# Fitting a minibinder to shikimate kinase

On this shikimate kinase from Bacillota, the binder covers a mostly helical surface where leucine, phenylalanine, proline and alanine side chains lie among charged and polar ones. The 84-residue minibinder meets it with two helices.

The target sequence: MTGNIVLCGFMGCGKTSVGRRAAKLLGRELCDLDKYIEQREGLSITEIFARFGEQGFRQREARAVEEVSRQAGLVVASGGGTVLFPHNVELFHQNGAVILFLDVPLPALQERLKNDKRRPLLQKPNRRQVIEELFYQRAPLYRAAADITVDAGAPPVVVARRIVNLGL

The starting binder: MKLTKKQERLAKHAIALARNGARIAKQIKKNGDESVREFADDFIFLLSSLAEAVKENFSPEQVKLLIALFIAEYKKALKDDDDD

Modelled complex:
């Protein structure tokens, strides 16, 4: 009832768009964790990695998770790696959060990402194969970290209603 | 082995990571190590994080069992062609 709902998943799964709609339907606030980190640090995610490396980013991410998890009634759109680190999962759970994996089938991810120009990894000639390999490497990890897997192969409003219907 | 919910989650994570490691190893054999460098770096970092959590939440005897499970799952995944 007052615990946070944390969304995780592969790139293109709709964490922010689904999260925004679910938050609206539930009367909750959306927290985009990457934006929270950027506001807290006064730097972009890219700048944090460049200055402080992966370890420095993960320390800052963990601190942000600690701060966010102490709030109540949020829908949190987590970063791509946030829930892959057990410490962050523990922080969310200590304060009663439920972690949802937004599971999008590979064919749907391929379609959603076919015109993505934001991610350098996807600008390579073999992008379909790259997406497939990333999917098989990451999806089982998200599923293992999450409390509930949600079928997210539908438009965001449909997925958001599925989340509301969990009765969380 | 009777586990708490937290321990069950960490065990599930270890199994998933063992299978992830096997997939990386298969890719190295098939396409060379350059093809998976970034995945291998991620794997090492995630494994280190998991190891810390395991030390904090399992007894030394339970850790031995979890390592055995990890190795068994890794070996099984290496032999399993369904993940290709």

All structures here are computed, and every verdict on binding is a prediction, not a measurement. Each variant is made from the current lead, the best design so far.

## Along the two binding helices

The first swap is N20→Y, on the binder's first helix, where asparagine hydrogen-bonds to the target's Q137, including its backbone. The way I see it, this is a predicted gain for binding, and it becomes the current lead. Tyrosine rests against Q137 without those bonds, so broad ring contact may be worth more here.

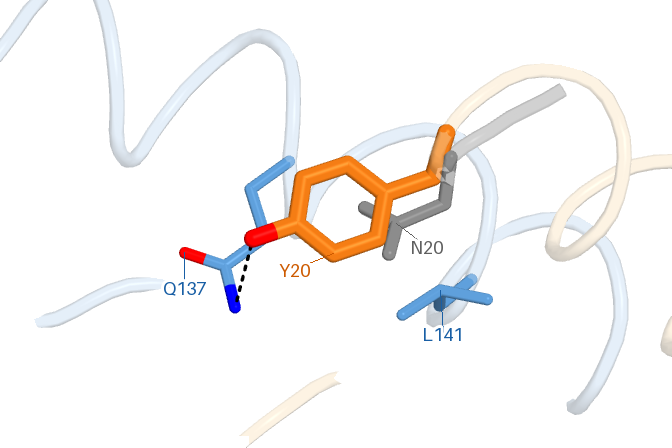
N20→Y beside Q137 and L141, with the old side chain gray, the new one orange and target residues blue. Each close-up shows one of several predicted models, with close polar atoms joined by dashes; the description keeps to bonds found in a majority of the models.

K6→Y replaces a lysine that lies against the target's E90 and forms a salt bridge with it. Versus the current lead, it is predicted to bind far worse. No reliable pose emerges, plausibly because neutral tyrosine cannot supply the charge pairing.

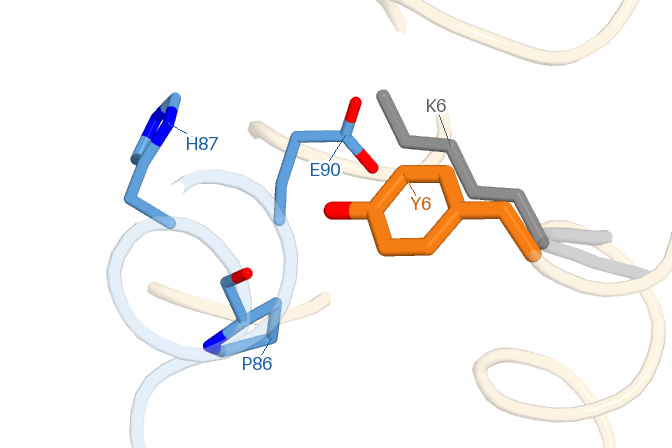
K6→Y laid onto the earlier design's pose, near the target's P86, H87 and E90.

D41→N + F45→L alters the second helix, where D41 has no consistent partner and F45 touches the target's E54 and F85. Predicted binding rises, and both swaps are carried forward. L45 keeps both neighbors, while N41 still has none. A smaller side chain may fit better, or shedding a negative charge may help, but the two effects cannot be separated.

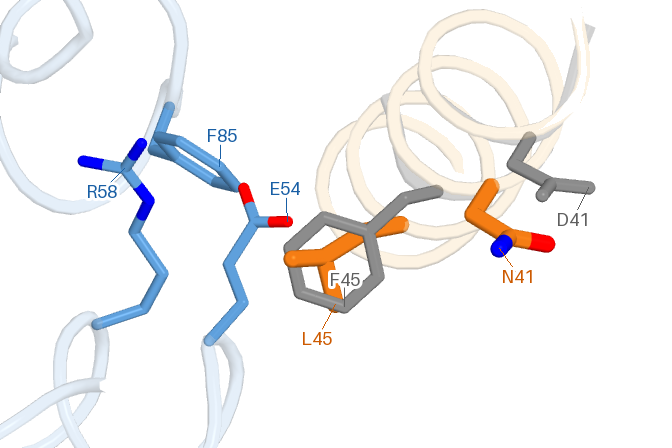
D41→N + F45→L with the target's E54, R58 and F85.

In R9→Q + L17→V, the outgoing arginine hydrogen-bonds to the target's H93 and pairs with D147, while the leucine sits against L141. Compared with the current lead, this variant shows a large loss of predicted affinity. The model cannot place it confidently. Lost charge, shorter hydrophobic reach or both could be responsible.

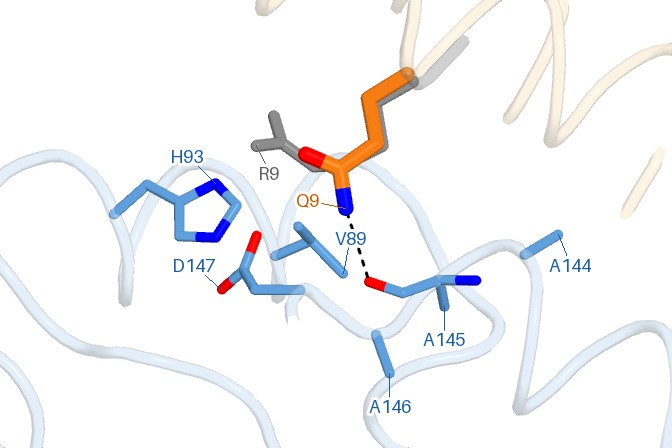
R9→Q near the target's V89, H93, A144 and D147.

Y20→W enlarges a ring that, in the current lead, touches the target's Q137 and L141. I read this as a non-event for predicted binding, so tyrosine stays. Tryptophan keeps both contacts, suggesting that either ring covers this patch adequately.

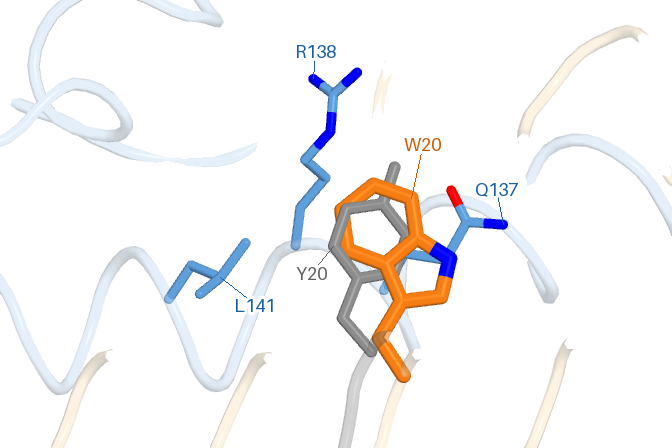
Y20→W with the target's Q137, R138 and L141.

L17→W + L45→K replaces two leucines, the first against the target's L141 and the second against E54 and F85. The pair is predicted to bind far worse than the current lead. With no dependable pose, I can only infer that tryptophan crowds the interface or that a charge sits poorly beside F85.

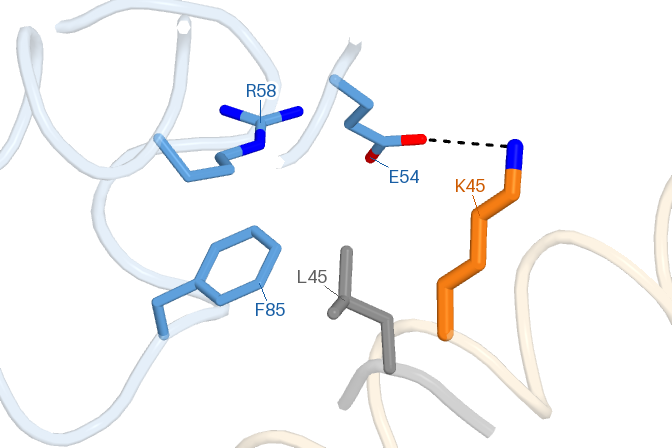
L45→K near the target's E54, R58 and F85.

A16→L + L45→V enlarges an alanine touching the target's P140 and L141 and shortens the leucine beside E54 and F85. Modelled binding drops. Both positions keep their partners, but the binder's H13 loses hold of L84, and its R9 no longer rests on H93. Extra bulk at 16 may shift the helix, though valine could also be at fault.

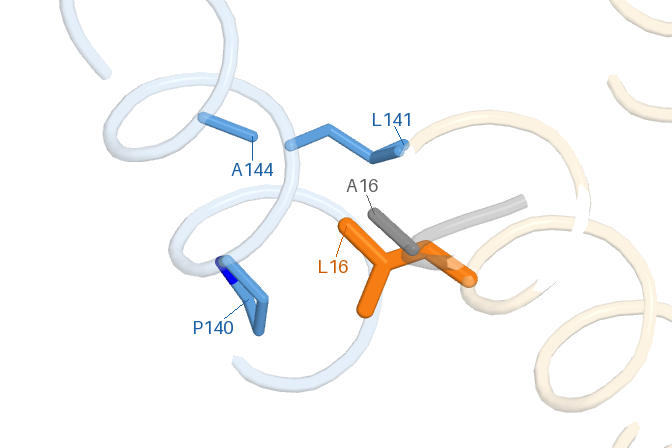
A16→L beside the target's P140, L141 and A144.

## The first helix and the surface around L141

R9→N + L17→W again replaces the residues that meet the target's H93, D147 and L141. Relative to the current lead, expected affinity falls steeply. The pose is too uncertain to interpret. Both variants with W17 fare badly, which makes its bulk a suspect, although neither tests it alone.

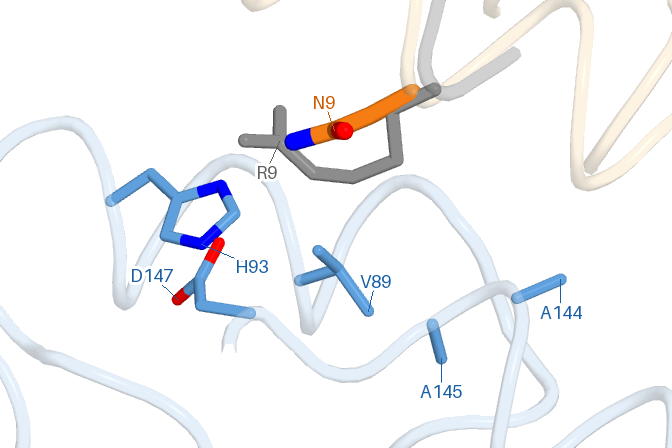
R9→N near the target's V89, H93 and D147.

A16→E + Y20→R introduces charges where alanine meets the target's P140 and L141, and tyrosine meets Q137 and L141. I count this as a large predicted loss for binding. No convincing pose forms, perhaps because either charge would have to give up water to lie against that nonpolar patch.

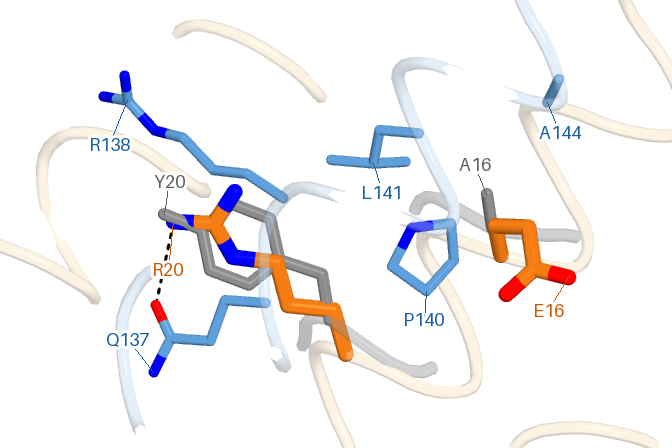
A16→E + Y20→R among the target's Q137, R138, P140, L141 and A144.

H13→Q removes a histidine that touches the target's L84 and P86 and hydrogen-bonds to the L84 backbone. Versus the current lead, it is predicted to bind far better, and it takes over. Glutamine lies against A144 and A145 instead. The binder's R9 gains V89 and A145 while giving up its D147 salt bridge, and Y20 gains a hydrogen bond to R138. A flexible side chain probably lets the helix settle more snugly than the ring allowed.

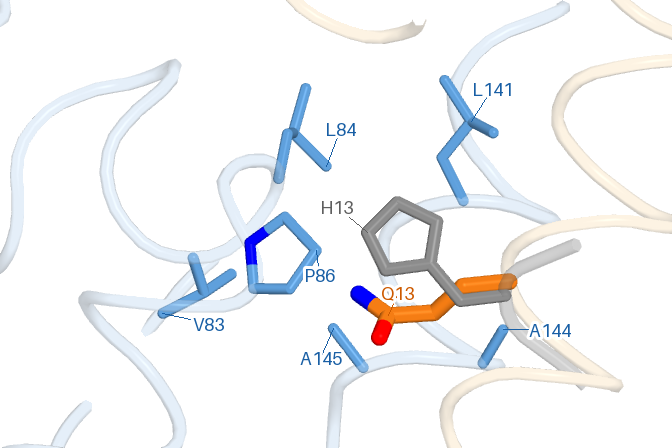
H13→Q with the target's L84, P86, L141, A144 and A145.

## The L84–P86 patch and neighboring L141

L50→N makes a polar residue of a leucine that only grazes the target's P86. Predicted binding stays level, and the current lead stands. Asparagine makes fuller contact with P86, while the binder's N31 loses a hydrogen bond to R127. Position 50 apparently need not be hydrophobic.

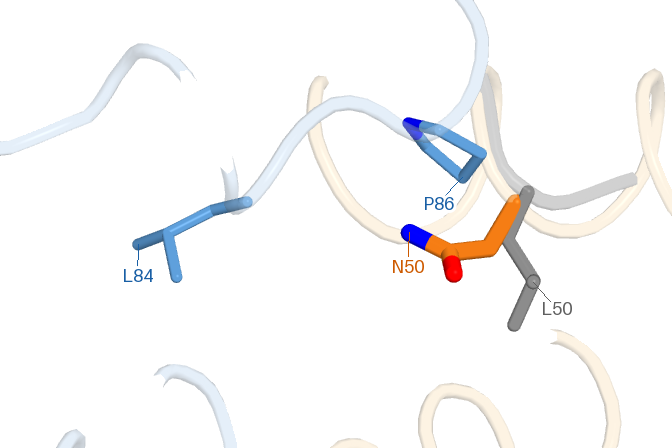
L50→N near the target's L84 and P86.

L46→V + L50→F shrinks the leucine against the target's L84 and F85 and enlarges the one skimming P86. Compared with the current lead, this variant shows a large loss of computed affinity. Local contacts look similar, but the binder's Y20, Q27 and N31 lose contacts with R138, L134 and R127, respectively. Either swap might alter how the helices sit together.

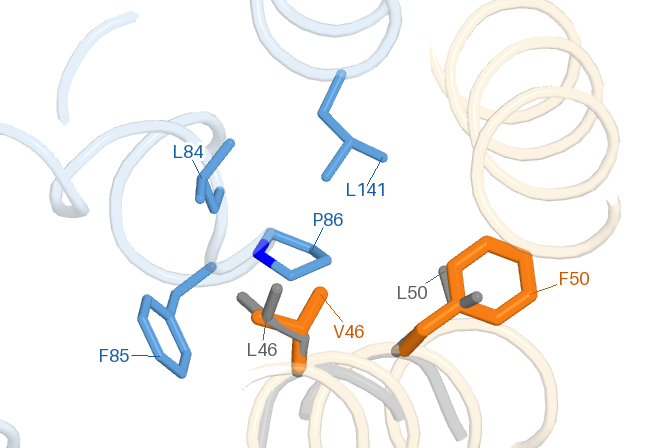
L46→V + L50→F with the target's L84, F85, P86 and L141.

L46→F changes that same neighbor of L84 and F85 by itself. To my eye, this is a loss for predicted binding. The ring keeps both partners and reaches the target's L141, but the binder's Y20 loses R138 and its Q27 loses L134. The added bulk seems to cost fit elsewhere.

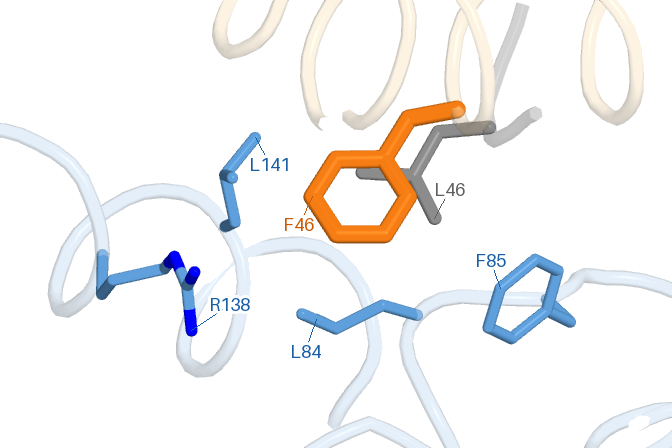
L46→F among the target's L84, F85, R138 and L141.

L17→F replaces only the leucine resting on the target's L141. It is expected to bind worse than the current lead. Though larger, phenylalanine scarcely reaches L141, and the binder's Y20 again loses R138. Together with the valine and tryptophan variants, this suggests that leucine's shape matters here.

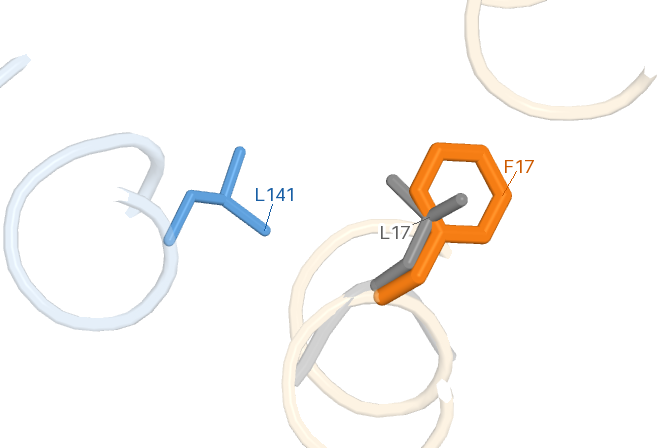
L17→F beside the target's L141.

## The L121–F135 stretch

E38→D + E52→A shortens a glutamate touching the target's L121 and removes another with no regular partner. Modelled binding drops sharply. Neither new residue holds a contact, and the binder's Y20 loses R138. Aspartate may be too short for L121, but the contacts don't fully explain so large a fall, and A52 could contribute.

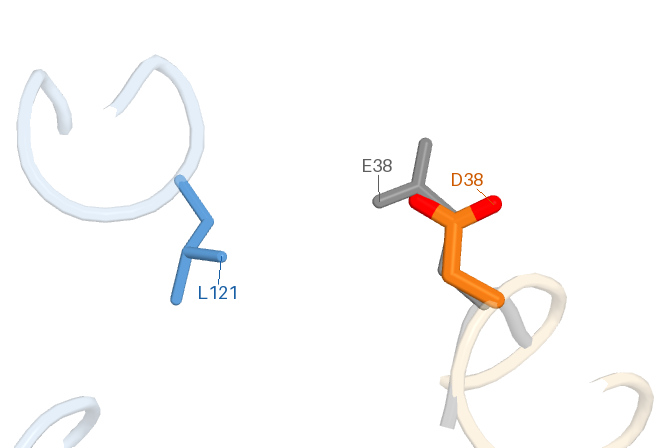
E38→D near the target's L121.

S35→N + F39→Y changes a serine brushing the target's L121, K124, R127 and I131, and a phenylalanine nestled against I131, L134 and F135. Compared with the current lead, the variant loses predicted affinity. N35 only skims K124, and Y39 holds no stable contact. A hydroxyl may be unwelcome in this greasy cluster, although asparagine could share the blame.

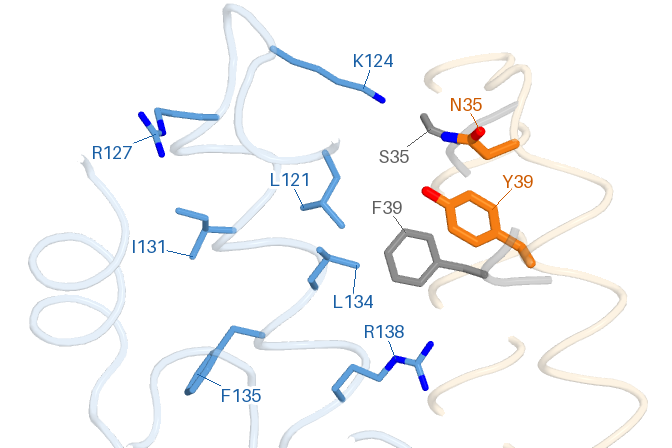
S35→N + F39→Y among the target's L121, K124, R127, I131, L134 and F135.

## What this surface asks for

The best design carries H13→Q + N20→Y + D41→N + F45→L. It has a confidently modelled interface and is predicted to bind far better than the start.

Its sequence: MKLTKKQERLAKQAIALARYGARIAKQIKKNGDESVREFANDFILLLSSLAEAVKENFSPEQVKLLIALFIAEYKKALKDDDDD

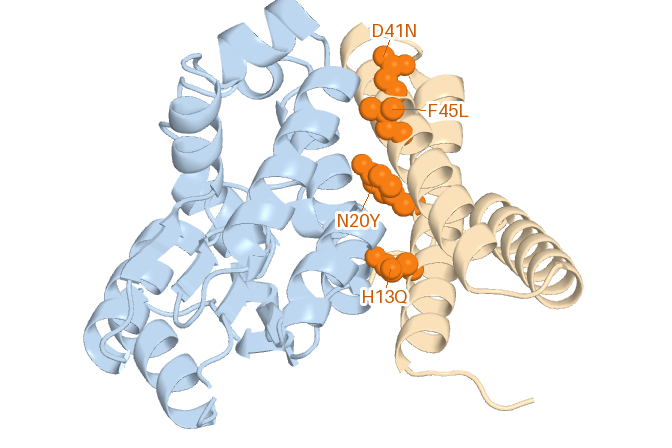
The final complex, with the target pale blue, the binder pale orange and side chains that differ from the start as orange spheres.

On the binder's first helix, the predictions favor lysine at 6 opposite the target's E90, glutamine at 13 against A144 and A145, leucine at 17 on L141, and a large aromatic ring at 20 over Q137 and L141. Keeping R9 and a small A16 also looks sensible, though both were changed only in pairs.

On the second helix, they favor leucine at 46 against the target's L84 and F85. Paired swaps give weaker support to L45 beside F85, E38 reaching L121, and F39 against I131, L134 and F135. Position 50 tolerates polar asparagine.

The predictions argue against losing the charge at 6, putting rings at 17 or 46 and, less certainly, placing charges on the P140 and L141 patch. A swap that keeps its own contacts can still disturb others, so judge the fit along both helices.